The target is ribosomal protein L7Ae from Eubacteriaceae.

Target sequence: MDNEKFYSFLGLCQRAGQVVSGEVAVNLQIQKRKIHLIILAKDASDNTKKKYTYQSQKNKIPILIFGNKELLGRAIGKEYRALIGIKDKNMAINLINIQRINNIGGETRV

Starting nanobody, numbered sequentially along the chain: QVQLQESGGGLVQAGGSLRLSCAVSGITVSGAFMYWYRQAPGKQRELVAIIFIDGDTAYADSAKGRFTISRDNTKNTVYLQMDNLKPEDTAVYYCNAQKLITLYWGQGTQVTVSS

Backbone model:
């Protein structure tokens, strides 16, 4: 369970004011091109996963499927959160790096 | 099926340069987020560079100012230009693509920088 680094850094991003969460706020900031990473909980509904996978491709913003609603919410000082957007590019890069080190699902090699 | 094949690795003296290539088939590089990662012996894999779908780029601190990620959409190929190489850059370098939520990895190419 090496997810602690991800949640800890996500908390830092929130304290720096670089996190938006929830569908309304995230969609608004995506439209303003202020989001550099979408994080989606593994236990988000299939419809939510499909919607934000589409938004990721359409708006050219990378997406991570990571964690769960409870832990993502707690990491940013909120209740359950299925959806998080990261505004700062460098913080987005660090989260991607941390996730790829700990990534144990969702990839295909040919 | 999707394939990512890295090439261009090898042995190089410190201060030298290499250009890595990642030839991609099965998806278009302009429609995916493309990444370079590296893994040194005994260390965890680490991100080196990203080229986003819109062509914007980003770099890990260890790569800034020395490495450049680029792509050639007509050849469906991604590059990593590595300049001023140091022994600590010795690693297997991996190409990685993200299309939608699916990740694809290449098999890696060895880069060895001698002091």
């Amino acid at each position: 369970m090496d997810n602690e680094k991800f949640y800890s850094f996500l908390g830092l991003c929130q304290r720096a004011g670089q996190v938006v969460s929830g569908e309304v706020a995230v969609n608004l900031q995506i439209q303003k091109r202020k989001i550099h990473l979408i994080i989606l909980a593994k236990d988000a509904s299939d419809n939510t996963k499909k919607k934000y996978t589409y938004q990721s491709q359409k708006n050219k913003i990378p997406i991570l499927i990571f964690g769960n609603k409870e832990l993502l919410g707690r990491a940013i000082g909120k209740e359950y959160r299925a959806l998080i957007g990261i505004k700062d590019k460098n913080m987005a890069i660090n989260l991607i790096n941390i996730q790829r080190i700990n990534n144990i699902g969702g990839e295909t090699r040919v | 099926q999707v394939q990512l094949q890295e090439s261009g690795g090898g042995l190089v003296q410190a201060g030298g340069s290499l250009r890595l290539s990642c030839a991609v088939s099965g998806i278009t590089v302009s429609g995916a987020f493309m990444y370079w990662y590296r893994q040194a012996p005994g260390k965890q894999r680490e991100l080196v560079a990203i080229i986003f779908i819109d062509g914007d780029t980003a770099y890990a601190d260890s790569a800034k100012g020395r490495f450049t990620i680029s792509r050639d959409n007509t050849k469906n190929t991604v590059y990593l230009q590595m300049d001023n190489l140091k022994p600590e850059d010795t690693a297997v370098y991996y190409c990685n693509a993200q299309k939608l939520i699916t990740l694809y990895w290449g098999q890696g190419t060895q880069v060895t920088v001698s002091s």

All structures and binding effects described here are predicted by computation, and none is measured in a laboratory.

Q: What happens when the binder's phenylalanine 33 changes to arginine, isoleucine 53 to leucine and tyrosine 104 to tryptophan?

A: This variant is expected to reduce affinity sharply against the starting design, which remains the reference, the best design so far. Phe33 in CDR1 lies against the target's Lys60, Ile61 and Pro62, Ile53 in CDR2 touches Lys60, and Tyr104 in CDR3 has no stable contact. The variant has no reliable pose. Arginine may be repelled by Lys60, but no edit can be singled out.

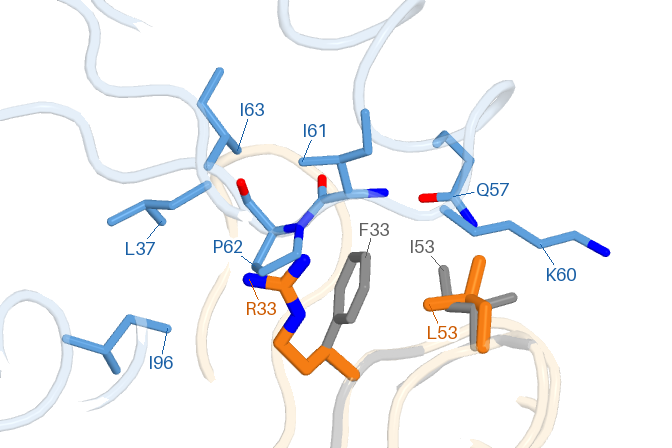
Arg33 and Leu53 overlaid on the reference near target Lys60 and Pro62, with old side chains gray, new ones orange and target residues blue. These views use one predicted model apiece and draw its polar contacts as dashes; the text counts only contacts that most of the models share.

Q: How does leucine 103 to valine in CDR3 fare?

A: Affinity is expected to fall. Both side chains rest against the target's Arg100, but valine loses the backbone hydrogen bond to target Thr108. Its branching close to the main chain may disturb that pairing.

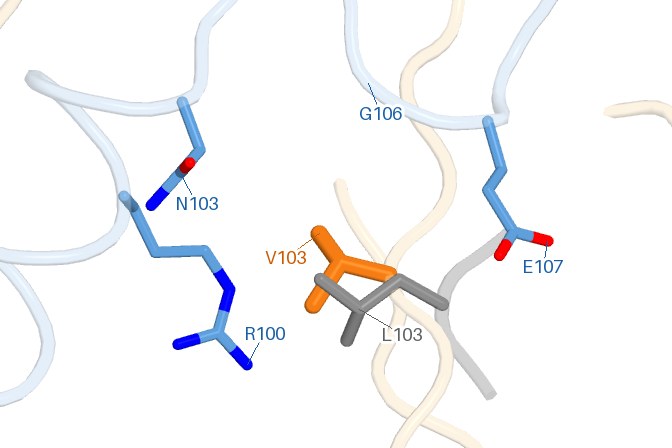
Leucine 103 to valine, near target Arg100 and Glu107.

Q: What does isoleucine 53 to tyrosine do in CDR2?

A: It is expected to reduce affinity. Tyrosine keeps the contact with target Lys60 and adds packing and a hydrogen bond with target Gln57. However, the binder's Gly31 loses its backbone bond to that glutamine, and its Ile101 leaves target Thr53. The new contacts seem to cost more than they supply.

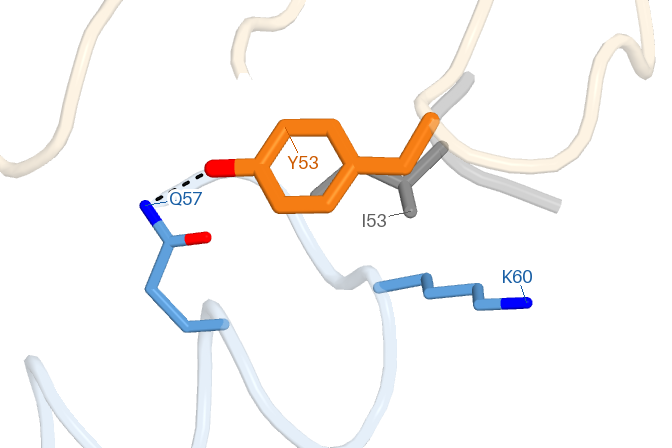
Isoleucine 53 to tyrosine, beside target Gln57 and Lys60.

Q: What about glycine 31 to alanine in CDR1?

A: Expected affinity is essentially unchanged, so the reference keeps glycine. Either residue bonds to target Gln57 through its backbone, which probably explains why an added methyl group matters little.

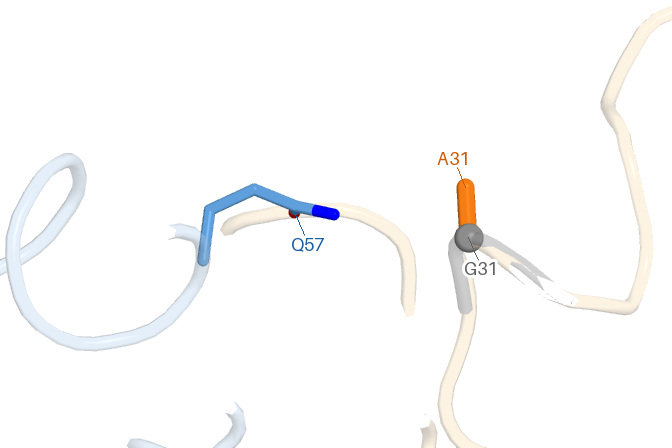
Glycine 31 to alanine, next to target Gln57.

Q: What follows from the binder's isoleucine 101 to tyrosine?

A: Weaker binding is expected. Both side chains at this CDR3 position touch the target's Thr53 and Ile65, so the contacts do not explain the loss. A compact aliphatic group may fit there better than a rigid ring.

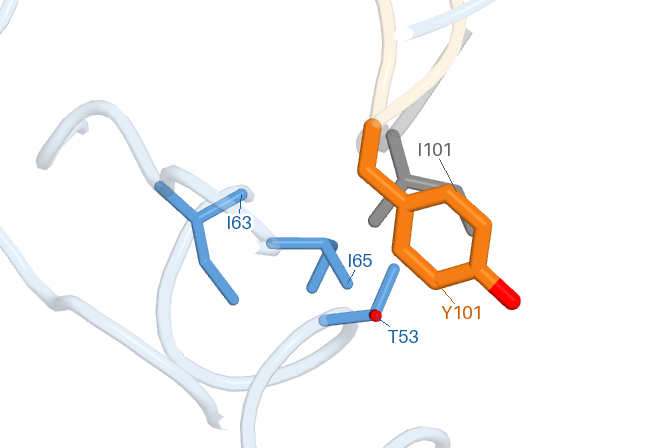
Isoleucine 101 to tyrosine, with target Thr53, Ile63 and Ile65.

Q: How does the binder respond to phenylalanine 33 to valine?

A: A large reduction in affinity is expected, and no dependable pose emerges. Valine is still hydrophobic, but probably too short to cover the target's Lys60, Ile61 and Pro62 as the ring does.

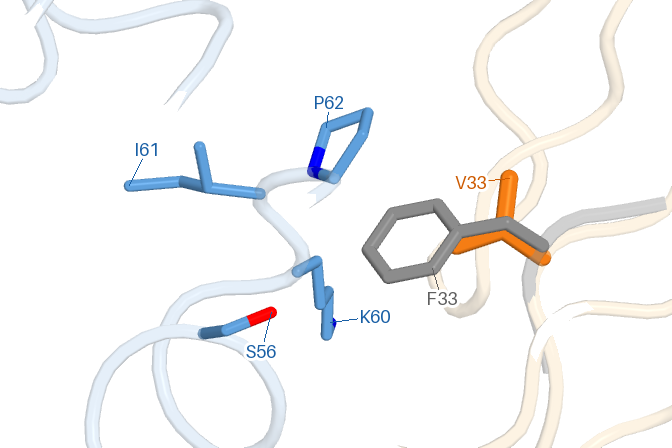
Phenylalanine 33 to valine, facing target Lys60, Ile61 and Pro62.

Q: And phenylalanine 33 to serine?

A: This too is expected to reduce affinity greatly, leaving the binder's placement uncertain. Small, polar serine offers little surface to the same target patch. Both single edits suggest that the interface depends on the broad nonpolar face of Phe33.

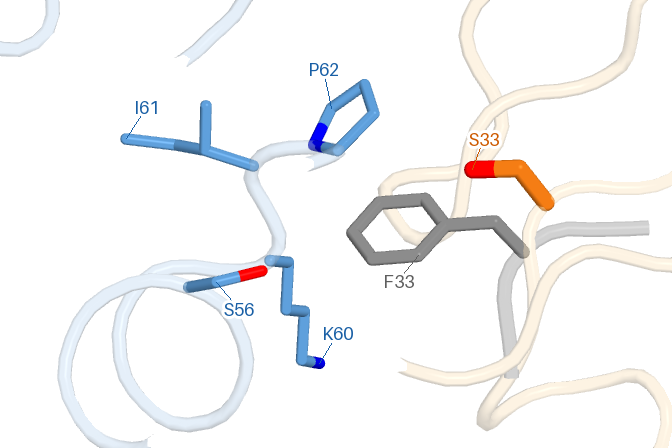
Phenylalanine 33 to serine, near target Ser56, Lys60 and Pro62.

Q: What comes of combining the binder's tyrosine 35 to tryptophan, isoleucine 53 to arginine and alanine 58 to valine?

A: Expected affinity drops steeply. In the reference, Tyr35 in CDR1 hydrogen-bonds to target Arg100, while Ile53 and Ala58 in CDR2 touch target Lys60 and Ile93, respectively. The variant cannot be placed reliably. Losing the hydroxyl, bringing a positive charge near Lys60 and adding bulk could each contribute.

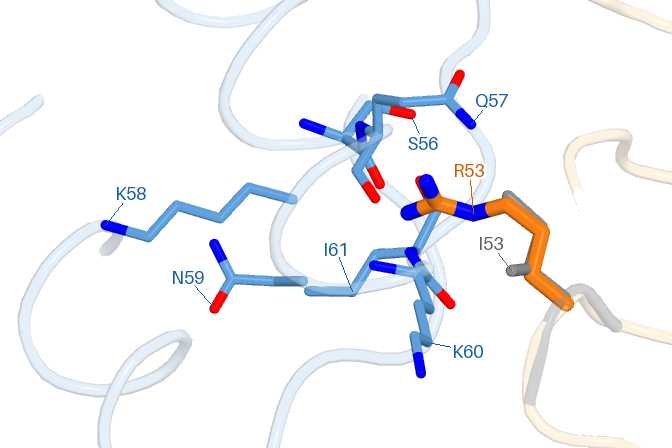
Isoleucine 53 to arginine, overlaid on the reference near target Gln57 and Lys60.

Q: What is the effect of the binder's leucine 103 to aspartate?

A: The edit is expected to reduce affinity severely, with no trustworthy pose. Although aspartate could in principle pair with target Arg100, leucine offers it nonpolar packing while bonding to the backbone of target Thr108. A short, charged side chain apparently cannot sustain that arrangement.

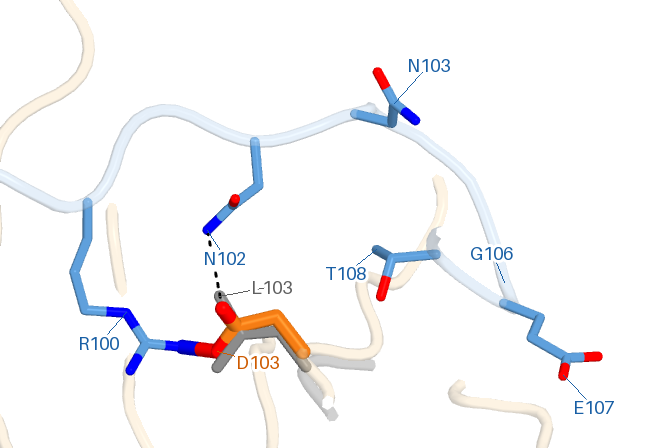
Leucine 103 to aspartate, near target Arg100, Glu107 and Thr108.

Q: How does phenylalanine 52 to tyrosine in CDR2 compare?

A: It is expected to enhance affinity, and this variant becomes the reference. The ring stays against target Pro62 and now also touches target Lys89. The added hydroxyl may suit the polar surroundings of this patch while preserving the aromatic packing.

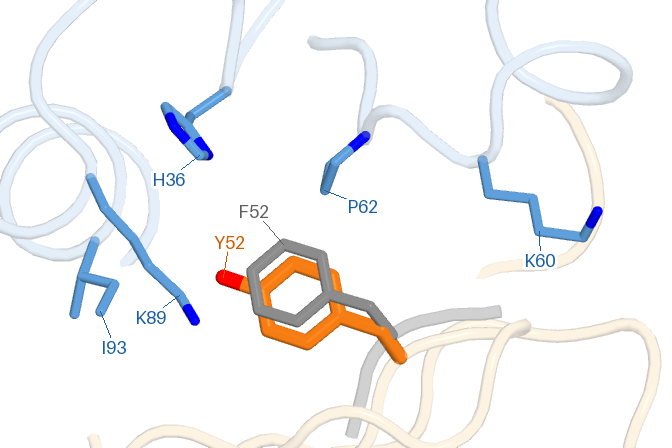
Phenylalanine 52 to tyrosine, among target His36, Pro62 and Lys89.

Q: What happens with the binder's isoleucine 50 to leucine, tyrosine 59 to phenylalanine and leucine 100 to glycine together?

A: Affinity is expected to rise, and all three edits enter the reference. In CDR2, position 50 trades a faint contact with target Ile93 for one with target Ile96, and position 59, previously without a stable partner, now grazes Ile93. In CDR3, Gly100 gives up leucine's packing on target Thr53 and Gln57 but has a backbone hydrogen bond to Gln57.

Elsewhere in the binder, framework Leu47 gains contact with target Ile96, while Tyr52 leaves target Lys89. A closer fit to the target helix bearing Ile93 and Ile96 is plausible, though the credit cannot be divided among the edits.

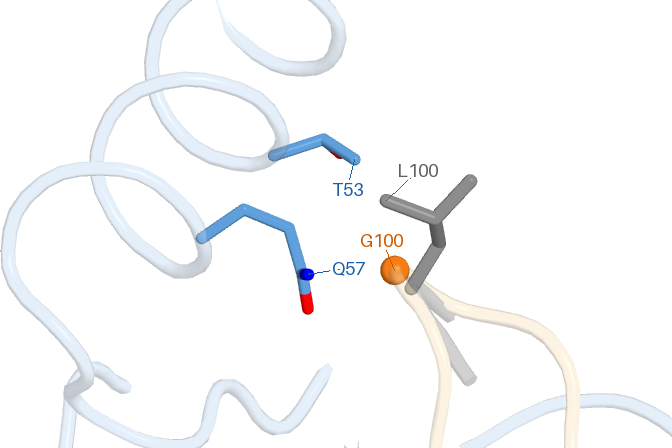
Leucine 100 to glycine, beside target Thr53 and Gln57.

Q: In this setting, what does the binder's tyrosine 52 to phenylalanine do?

A: The reversal is expected to reduce affinity, so tyrosine stays. Phenylalanine keeps target Pro62 and picks up target Lys89, while the binder's Leu47 loses target Ile96. Tyrosine is thus favored in both backgrounds, and touching Lys89 is unlikely to be the reason.

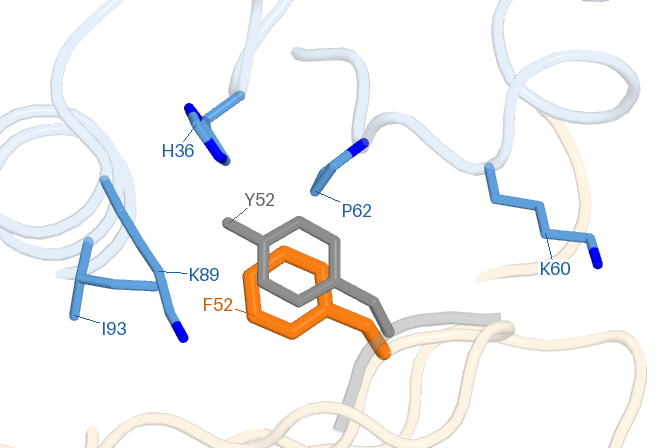
Tyrosine 52 to phenylalanine, with target His36, Pro62 and Lys89.

Q: How does CDR3 respond to glycine 100 to aspartate, isoleucine 101 to threonine and leucine 103 to proline?

A: Far weaker binding is expected, and the pose becomes uncertain. The original residues supply backbone bonds to target Gln57 and Thr108 and packing on target Thr53 and Ile65. Aspartate adds charge, threonine removes nonpolar surface, and proline restricts the backbone and lacks an amide hydrogen. Any of these could be responsible.

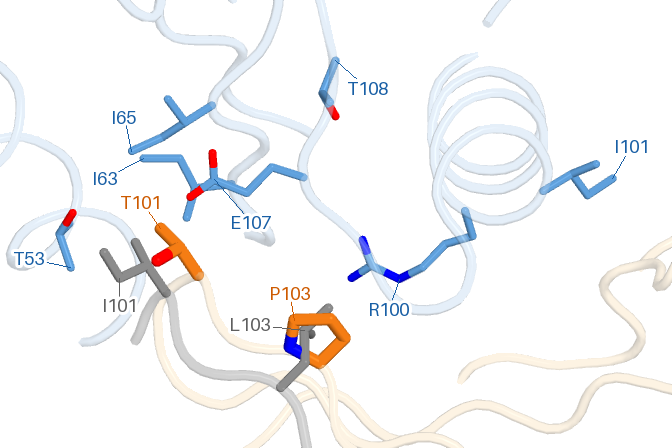
Isoleucine 101 to threonine and leucine 103 to proline, near target Thr53, Ile65 and Thr108.

Q: What about the binder's phenylalanine 59 to valine?

A: A reduction in affinity is expected. Phenylalanine only brushes target Ile93, and the shorter valine has no lasting contact. The ring may contribute through that light touch or by supporting the shape of CDR2.

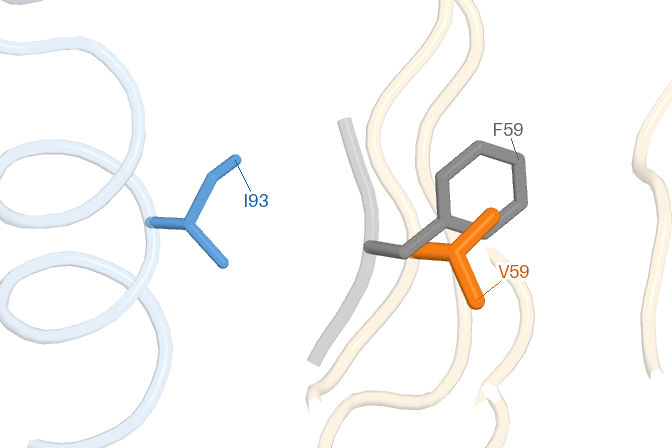
Phenylalanine 59 to valine, near target Ile93.

Q: Where does the binder's isoleucine 101 to leucine lead?

A: Affinity is expected to stay about level, and isoleucine is retained. Leucine keeps the target's Thr53 and Ile65 and adds its Ile63 and Val110, while binder Arg45 reaches target Ile104. Either aliphatic shape seems to fit, and the extra contacts bring no clear benefit.

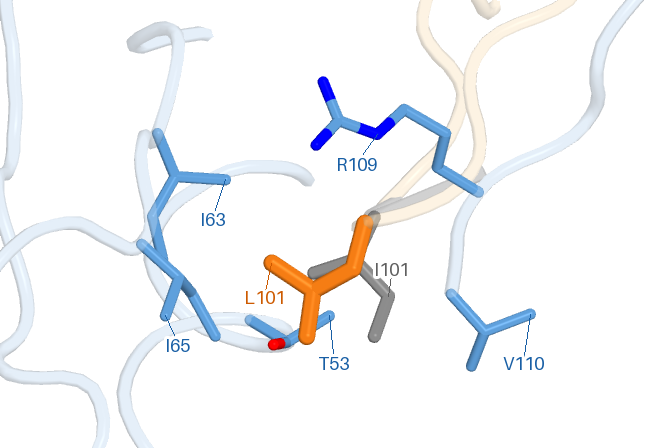
Isoleucine 101 to leucine, among target Thr53, Ile63, Ile65 and Val110.

Q: What results from the binder's tyrosine 52 to histidine?

A: Expected affinity falls dramatically, with no convincing pose. Histidine is aromatic, but smaller and more polar than tyrosine or phenylalanine. Packing against target Pro62 appears to need the larger, more hydrophobic ring.

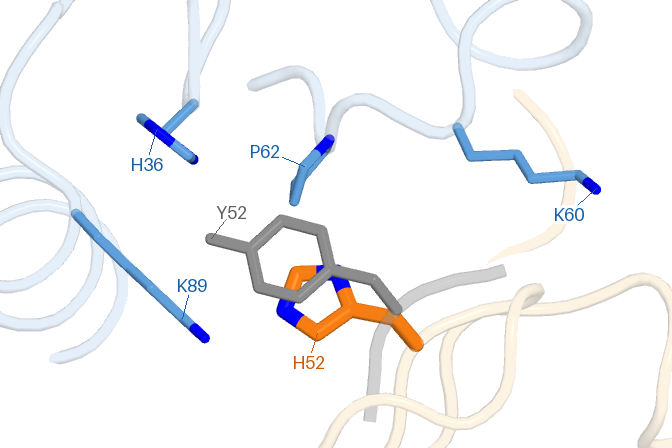
Tyrosine 52 to histidine, near target His36, Lys60 and Pro62.

Q: How do the binder's phenylalanine 33 to tyrosine, isoleucine 53 to glutamine and lysine 99 to aspartate fare together?

A: They are expected to reduce affinity heavily, and no reliable complex forms in the prediction. The first two edits add polarity where the reference packs against the target's Lys60 to Pro62 stretch. The third reverses a CDR3 charge that lightly touches target Gln57. Their separate effects remain unknown.

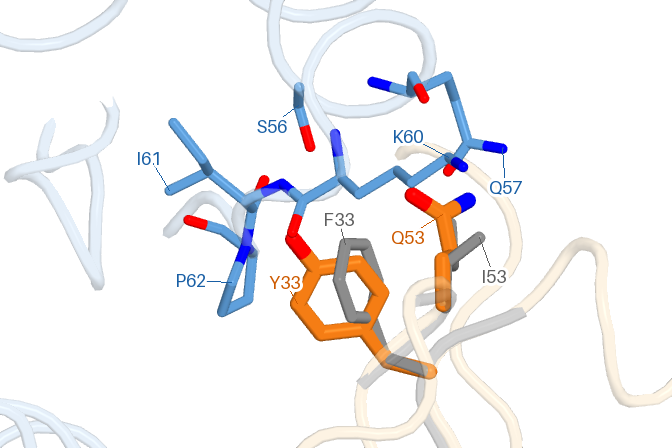
Phenylalanine 33 to tyrosine and isoleucine 53 to glutamine, overlaid on the reference near target Lys60 and Pro62.

Q: What of the binder's isoleucine 53 to valine, alanine 58 to arginine and leucine 103 to tyrosine?

A: This combination is expected to reduce affinity. Val53 still touches target Lys60. Arg58 keeps alanine's contacts with target Lys89 and Ile93, but puts a positive charge near that lysine. Tyr103 trades the backbone bond to target Thr108 for a hydrogen bond to target Gln99 and packing on its Gln99, Arg100 and Glu107.

The binder's Arg45, Tyr52 and Trp105 gain contacts, but its Gly31 and Leu47 lose backbone bonds to target Gln57 and Asn97, and Leu47 leaves target Ile96. Those losses and the charge repulsion may outweigh the gains.

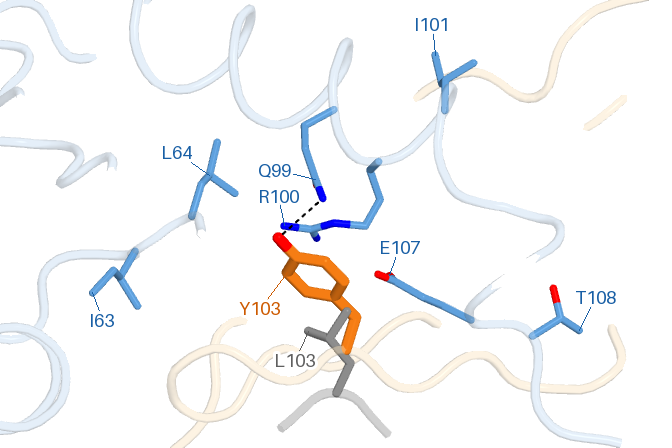
Leucine 103 to tyrosine, near target Gln99, Arg100 and Glu107.

Q: What does asparagine 96 to glutamine, at the base of CDR3, do?

A: It is expected to enhance affinity, and the variant becomes the reference. Neither residue makes a stable contact with the target, so direct contacts do not explain the gain. The longer side chain may influence how the loop sits.

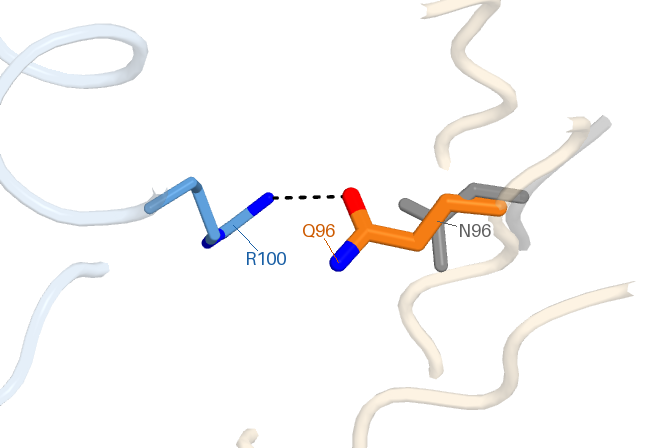
Asparagine 96 to glutamine, with target Arg100.

This last reference is the best design overall, with a confidently modelled interface and much higher expected affinity than the start. It carries isoleucine 50 to leucine, phenylalanine 52 to tyrosine, tyrosine 59 to phenylalanine, asparagine 96 to glutamine and leucine 100 to glycine.

Final sequence: QVQLQESGGGLVQAGGSLRLSCAVSGITVSGAFMYWYRQAPGKQRELVALIYIDGDTAFADSAKGRFTISRDNTKNTVYLQMDNLKPEDTAVYYCQAQKGITLYWGQGTQVTVSS

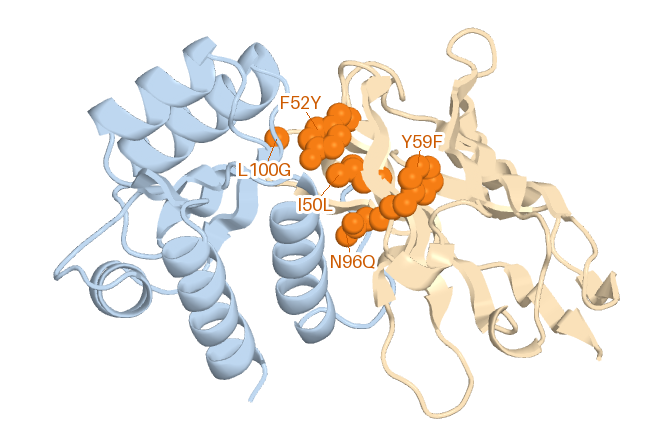
The final complex, with the target pale blue, the binder pale orange and side chains that differ from the start as orange spheres.

The predictions favor aromatic rings against the target's Lys60 to Pro62 stretch: phenylalanine at binder position 33 and tyrosine at 52, with Ile53 alongside. In the final model, Tyr52 also hydrogen-bonds to the backbone of target His36, a possible reason for its advantage. Target Thr53 and Ile65 suit isoleucine or leucine at binder position 101. Leucine is preferred at binder position 103, although its contacts do not persist in the final model, and glutamine at 96.

The target's Ile93 and Ile96 take nonpolar packing from binder Leu47, helped at Ile96 by binder Tyr35. Polar links complete the modelled interface: the binder's Gly31 and Gly100 backbones bond to target Gln57, its Leu47 backbone to Asn97 and its Gln98 to the Ile63 backbone, while its Asp56 forms a salt bridge with Lys89.

The predictions argue against small side chains at binder position 33, histidine at 52, valine at 59 or 103, aspartate at 103, and tyrosine at 53 or 101. They also disfavor gaining contacts at the expense of backbone hydrogen bonds. Positive charges near target Lys60 or Lys89 look unhelpful, though they appear only alongside other edits.